# A nanobody on a bacterial epimerase/dehydratase family protein

## The starting design

The target was an NAD-dependent epimerase/dehydratase family protein from bacteria, and the chain used may be only one domain of it. The binder was a nanobody of 121 residues. All structures and binding effects below were computed with a model; none was measured. Residues are numbered sequentially along each chain, not by an antibody scheme.

Target sequence: MGKQALIVGATGIVGTSLAEHLLTRGWEVSGLSRRPSDAIKGLVPIAADLLDPSGLRAALERVRPTHLFFATWSRHPTEAENIRVNGAILRNLLDVLRPKESIEHFALVTGLKHYIGPFEA

Starting binder sequence: QVQLQESGGGLVQAGGSLRLSCAASGRLFFIFNMGWYRQAPGKERELVATIKFNGRIKYADSVRGRFTIARDNAKNTVYLQMNSLNPEDTAVYYCNADVPELFGSGTLDYWGQGTQVTVSS

In the starting model, all three binder loops met the target. In CDR1, Phe30 lay on target Leu90, Arg91 and Leu94, along one helix. Ile31 touched target Leu90 and Phe106, Arg27 touched Ile83, and Leu28 and Phe32 reached Phe119 near the end of the target chain. In CDR2, Phe53 sat against target Leu94, Ile103 and Phe106, while the Asn54 side chain hydrogen-bonded to the backbone of Ile103. CDR3 ran beside a target strand, where Pro100 and Leu102 both formed backbone hydrogen bonds with target Leu108. Leu102 also filled a space between target Leu18, Phe69 and Val109. This design served as the first template.

## CDR2 near target Ile103

The first design combined Phe53→Gly in CDR2 with Gly104→Met in CDR3. Phe53 covered target Leu94, Ile103 and Phe106, whereas Gly104 had no steady partner. Next to the template, the variant was predicted to bind the target far worse, and the template was kept. The model gave no trustworthy placement for either new residue. Glycine has no side chain to cover the hydrophobic surface under Phe53, which probably contributed.

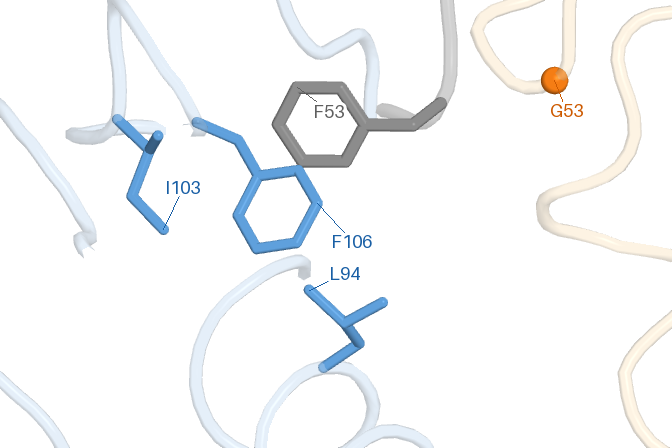
Phe53→Gly near target Leu94, Ile103 and Phe106, with the old side chain in gray, the new residue in orange and the target's residues in blue. Dashes in these pictures mark polar contacts in a single prediction; the text goes by what most predictions agree on, which may be fewer bonds.

The next design carried Ile31→Thr and Asn54→Arg. Ile31 touched target Leu90 and Phe106, and Asn54 held the backbone of Ile103. Swapping in both mutations gave a much weaker binder by prediction, so the template stood. No reliable contacts could be assigned to Thr31 or Arg54. Threonine is more polar than isoleucine and likely suited the hydrophobic pair less well, although the effect of Arg54 was not separated.

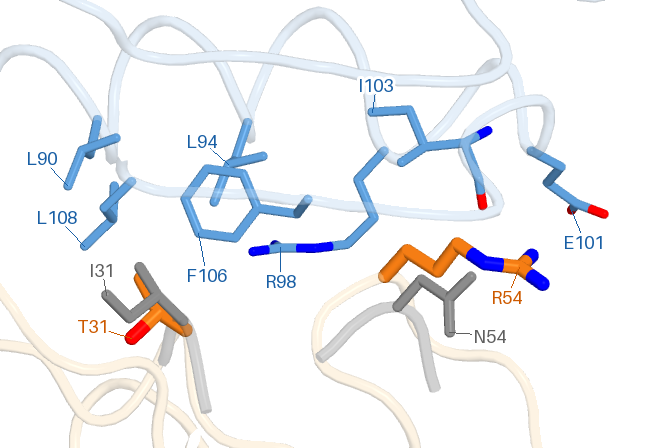
Ile31→Thr and Asn54→Arg, drawn with target residues including Leu90, Leu94, Ile103 and Phe106.

## CDR1 between the target's helix and Phe119

Three mutations came next: Gly26→Thr and Phe32→Asp in CDR1, and Phe103→His in CDR3. Gly26 only grazed target Phe119 and Glu120, Phe32 lay on Phe119, and Phe103 lay on Leu18. The combination was predicted to hurt binding severely, and the template was unchanged. The modelled pose was too uncertain to read. A charged aspartate is a poor substitute for an aromatic ring against Phe119, which may explain part of the loss.

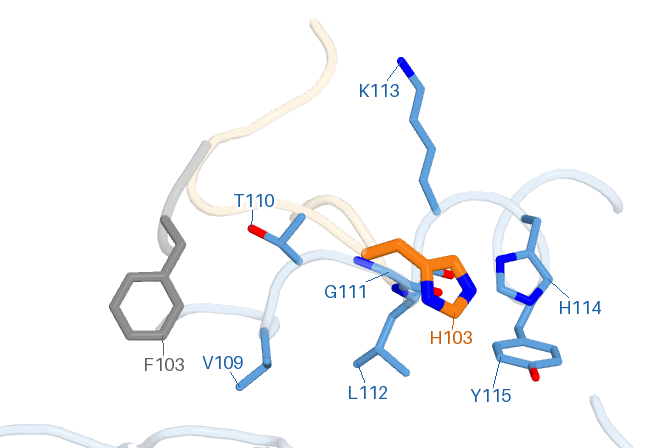
Phe103→His laid onto the earlier design's pose, with target residues Val109 to Tyr115.

A further design joined Leu28→Val, Phe30→Ser and Leu102→Ile. Leu28 touched target Ile116 and Phe119, Phe30 covered Leu90, Arg91 and Leu94, and Leu102 occupied the space by Leu18, Phe69 and Val109. With these mutations, the binder was predicted to grip the target worse, though the drop was less severe than those before it. The template was retained. Again the new contacts could not be trusted. Small, polar Ser30 probably covered the two leucines poorly.

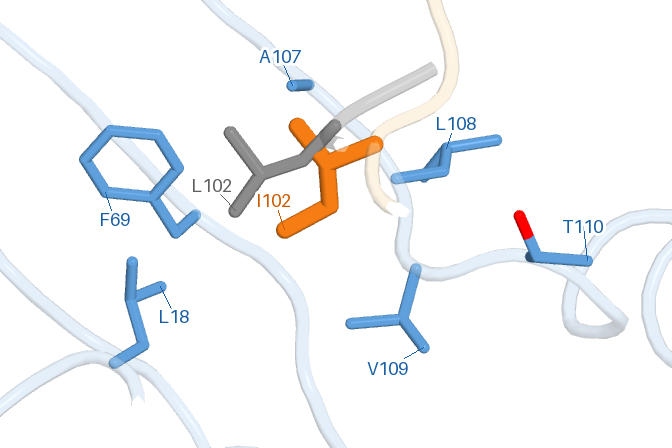
Leu102→Ile near target Leu18, Phe69, Leu108 and Val109.

Phe30→Val was then built into the template together with Phe32→Tyr and Leu102→Ile. The original residues had the contacts already described: Phe30 on the helix, Phe32 on Phe119, and Leu102 beside Leu18, Phe69 and Val109. Toward the target, this variant was predicted to be by far the weaker binder, and it was set aside. Without a dependable pose, the contacts offered no explanation.

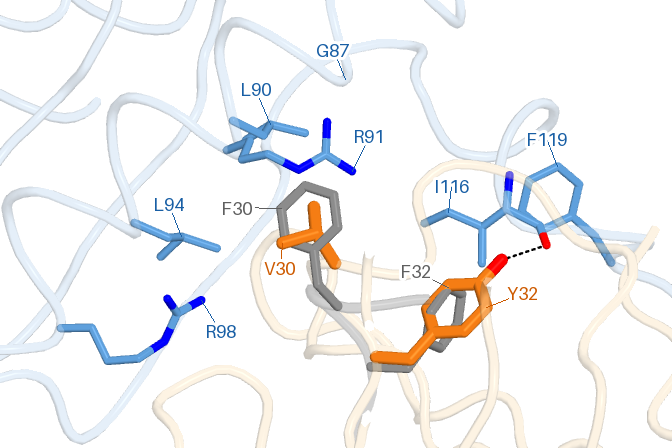
Phe30→Val and Phe32→Tyr, with target residues including Leu90, Arg91, Leu94 and Phe119.

## CDR3 along target Leu108, and the facing loops

Leu102→Ile was next paired with Arg27→Ala. Arg27 lay against target Ile83, and Leu102 had its contacts with Leu18, Phe69 and Val109 plus the backbone bond to Leu108. Binding was predicted to improve over the template, and this design became the new template. Ile102 kept all its predecessor's contacts and added a backbone bond with target Thr110. Ala27 barely met Ile83. Removing a charged side chain from beside a hydrophobic residue may have helped, but the two mutations were not tested apart.

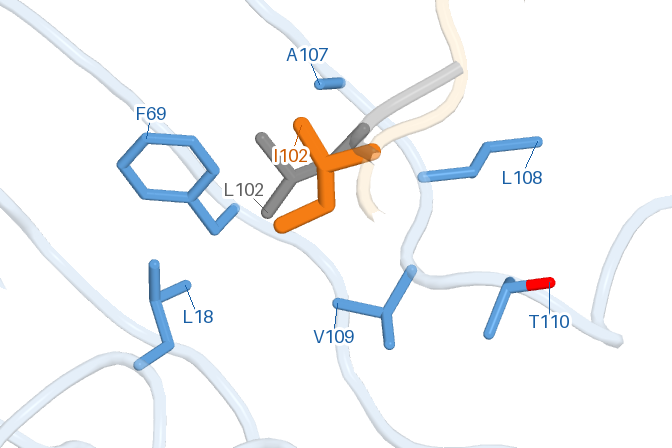
Leu102→Ile near target Leu18, Phe69, Leu108, Val109 and Thr110.

The following design introduced Phe30→Val, Gly55→Glu and Pro100→Glu. Phe30 covered target Leu90, Arg91 and Leu94, Gly55 had no steady contact, and Pro100 shared a backbone hydrogen bond with Leu108. Next to the template, this variant was predicted to bind better, and it was carried forward. The pose shifted. Val30 kept the contacts of Phe30, Glu55 settled against Arg98, and Glu100 kept the backbone bond while touching Ala107. The Phe53 backbone also gained a hydrogen bond to Arg98. Opposite charges on Glu55 and Arg98 plausibly contributed.

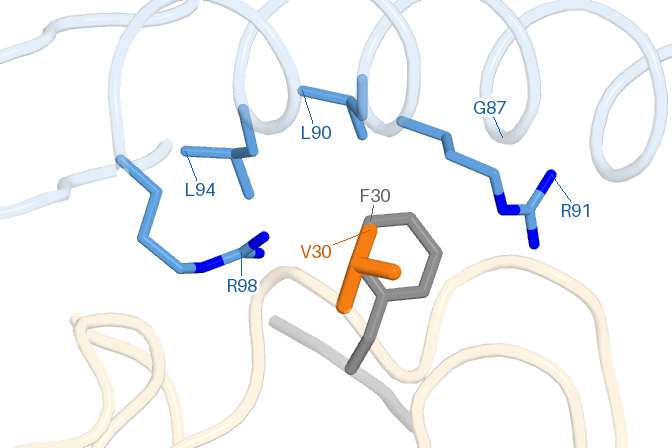
Phe30→Val near target Leu90, Arg91 and Leu94.

Phe53→Asp and Glu100→Ala were then combined. By this stage Phe53 touched target Leu94, Ile103, His105 and Phe106, and Glu100 lay on Ala107 while bonded to the Leu108 backbone. Swapping in the pair was predicted to leave a much weaker binder, and the template held. The model could not place the new residues with confidence. As with Gly53 earlier, the aromatic cover was gone, and aspartate put a charge in its place.

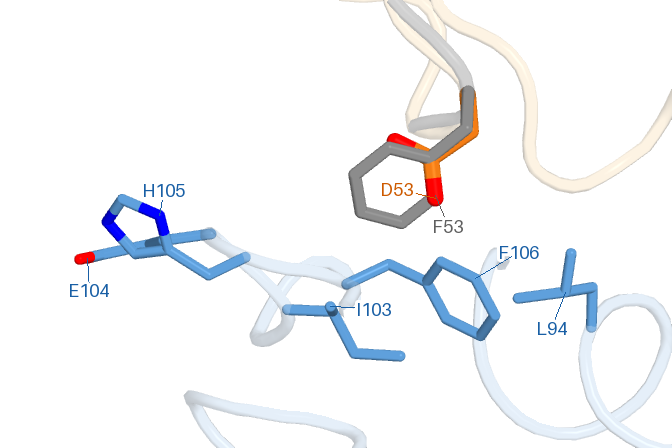
Phe53→Asp laid onto the earlier design's pose, with target Leu94, Ile103, His105 and Phe106.

## CDR1 near target Ile83

The next mutations were Leu28→Ile and Asn54→Tyr. In the shifted pose, Leu28 lay on target Ile83, and Asn54 still bonded to the Ile103 backbone. The pair was predicted to hurt binding badly and was rejected. Ile28 in fact spread over Trp73, Ile83, Asn86, Gly87 and Leu90, but the Tyr54 side chain bonded to the backbone of Glu104 instead of Ile103. Val30 lost Leu90 and Arg91, and Phe53 lost Ile103. The bulk of Tyr54 may have disturbed its surroundings.

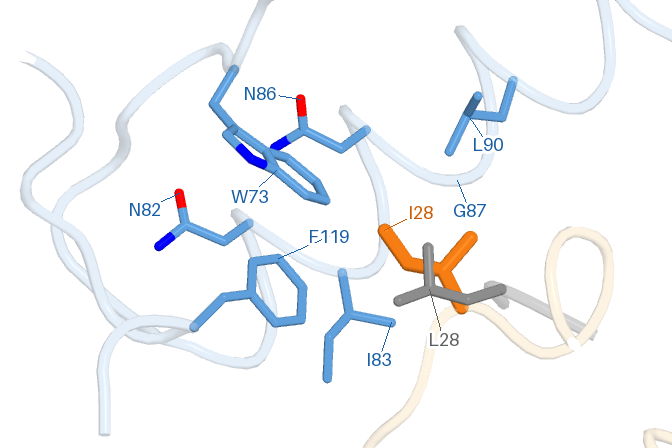
Leu28→Ile near target Trp73, Ile83, Asn86, Gly87 and Leu90.

Ala27→Ser was tried with Glu101→Tyr. Ala27 only brushed target Ile83 and Gly87, while Glu101 packed against Thr110 and hydrogen-bonded to it. With both mutations, the binder was predicted to grip the target about as well as before, and the template was left in place. Ser27 bonded to the backbone of Ile83, and Tyr101 lay on His105, Ala107, Pro118 and Phe119. Meanwhile, Glu100 lost Ala107 and its Leu108 backbone bond, and Ile102 lost Phe69. These gains and losses may have offset one another.

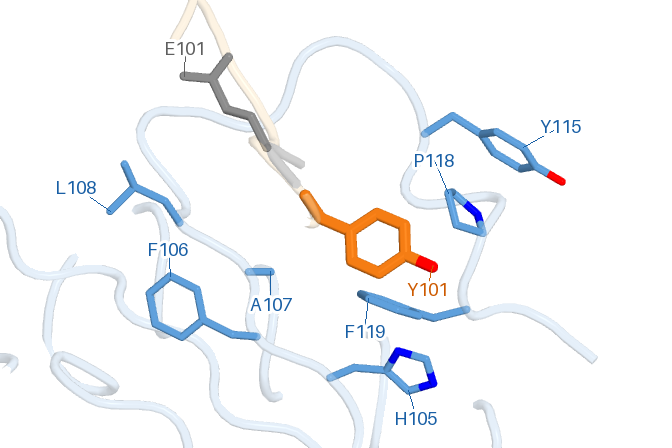
Glu101→Tyr near target His105, Ala107, Pro118 and Phe119.

Leu28→Ser, Arg56→Tyr and Gly104→Asp followed. Leu28 touched target Ile83, Arg56 made only faint contact with Glu101, Ile103 and Glu104 of the target, and Gly104 skimmed Thr110. Built from the template, this variant was predicted to be much the weaker binder and was dropped. Ser28 scarcely reached Leu90, and neither Tyr56 nor Asp104 found a steady partner. Serine was probably too small and polar for the hydrophobic surface facing position 28.

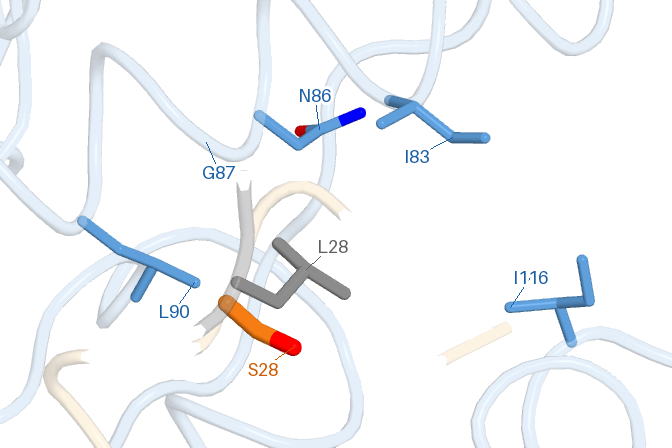
Leu28→Ser near target Ile83, Asn86, Gly87 and Leu90.

Another design placed Phe at position 28 (Leu28→Phe) and added Phe103→Tyr. Leu28 lay on target Ile83, and Phe103 lay on Val14 and Val109. Binding was predicted to improve over the template, and the design replaced it. Phe28 covered Trp73, Ile83, Asn86, Gly87 and Leu90, while Tyr103 kept both valines. The larger aromatic side chain at position 28 likely helped, although the share of Tyr103 is unknown.

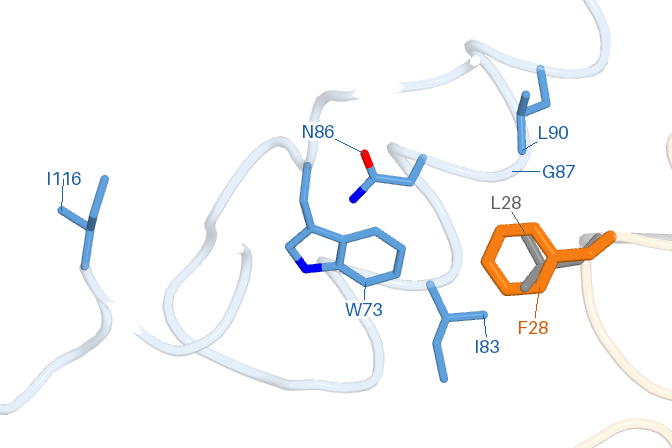
Leu28→Phe near target Trp73, Ile83, Asn86, Gly87 and Leu90.

## The CDR3 core and tip

Three larger side chains were then introduced: Val30→Tyr, Val99→Trp and Ile102→Phe. Val30 lay on target Leu90, Arg91 and Leu94, Val99 on Phe106 and Leu108, and Ile102 among Leu18, Phe69 and Val109. Next to the template, the variant was predicted to bind far worse, and the template remained. Tyr30 gained hydrogen bonds to the backbones of Gly87 and Arg91, but Trp99 left Phe106 for Lys113 and Ile116, and Phe102 lost Val109. The added bulk may have crowded a closely fitted surface.

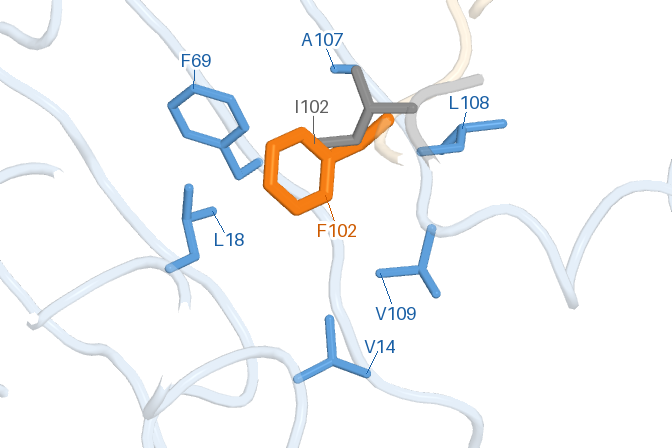
Ile102→Phe near target Leu18, Phe69, Leu108 and Val109.

Glu101→Ser, Ser105→Pro and Thr107→Ile came next. Glu101 lay on target Thr110, while Ser105 and Thr107 had no steady contact. Swapping in all three was predicted to give a much weaker binder, and the template was kept. Ile107 gained Lys113, but Ser101 made only faint contact with Ala107 and Leu108. Ile102 lost Leu18, and Tyr103 lost Val14. Serine's smaller size probably cost the contact with Thr110.

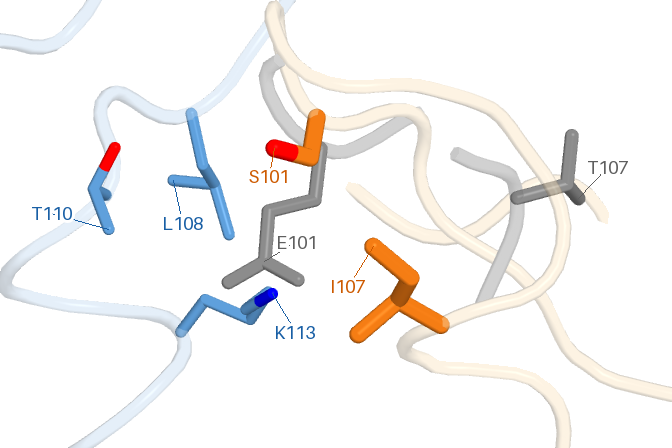
Glu101→Ser and Thr107→Ile near target Leu108, Thr110 and Lys113.

Glu101→Ser and Ser105→Pro were also modelled without the change at position 107. The starting contacts were the same: Glu101 on target Thr110, and none for Ser105. The pair was again predicted to hurt binding severely, and the template was not replaced. Ser101 just grazed Leu108, and Pro105 touched nothing steadily. Ile107 was therefore not needed for the loss, but Ser101 and Pro105 remained unseparated. Proline's restricted backbone may have disfavored the loop shape.

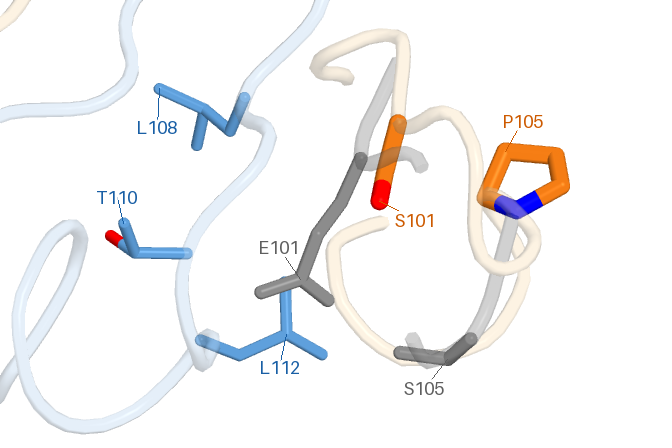
Glu101→Ser and Ser105→Pro near target Leu108, Thr110 and Leu112.

## The resulting complex

The best design overall was the one that introduced Phe28 and Tyr103. It also carried Ala27, Val30, Glu55, Glu100 and Ile102, and was predicted to bind far better than the starting design.

Final binder sequence: QVQLQESGGGLVQAGGSLRLSCAASGAFFVIFNMGWYRQAPGKERELVATIKFNERIKYADSVRGRFTIARDNAKNTVYLQMNSLNPEDTAVYYCNADVEEIYGSGTLDYWGQGTQVTVSS

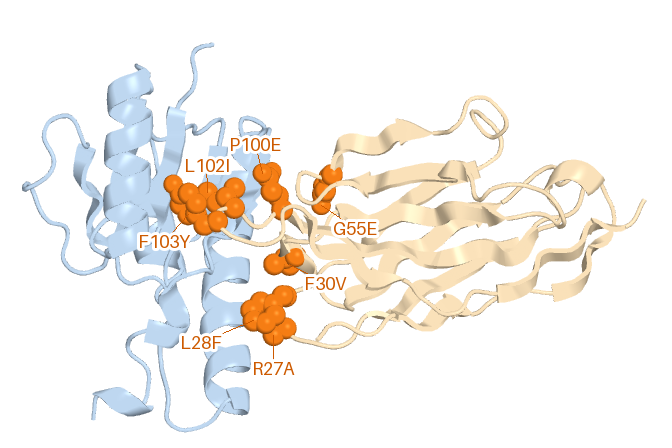
The whole final complex, with the target in pale blue, the binder in pale orange and the side chains that differ from the start as orange spheres.

## What this target wants from a binder

The predictions favored hydrophobic cover along the target's helix. Phe served best at position 28; Val, Ile and Ser there all appeared in weaker combinations. Val suited position 30 in the improved designs, though it also appeared in one poor combination, as did Ser and Tyr. A small residue, Ala or Ser, was acceptable at position 27.

In CDR2, the predictions favored keeping Phe53 over the Leu94–Phe106 surface and Asn54 at the Ile103 backbone. Every replacement at these positions came in a losing pair. Glu55 beside Arg98 looked useful, but it arrived with other mutations.

In CDR3, Ile102 fitted between Leu18, Phe69 and Val109, and the larger Phe did not appear to help. An aromatic residue at position 103 was favored, with Tyr in the best design. Glu or Tyr was tolerated at position 101. The predictions advised against polar or charged replacements on the hydrophobic surface, extra bulk at positions 30, 99 and 102 together, and Ser101 combined with Pro105. Most of these mutations were never tested alone, so the lessons remain provisional.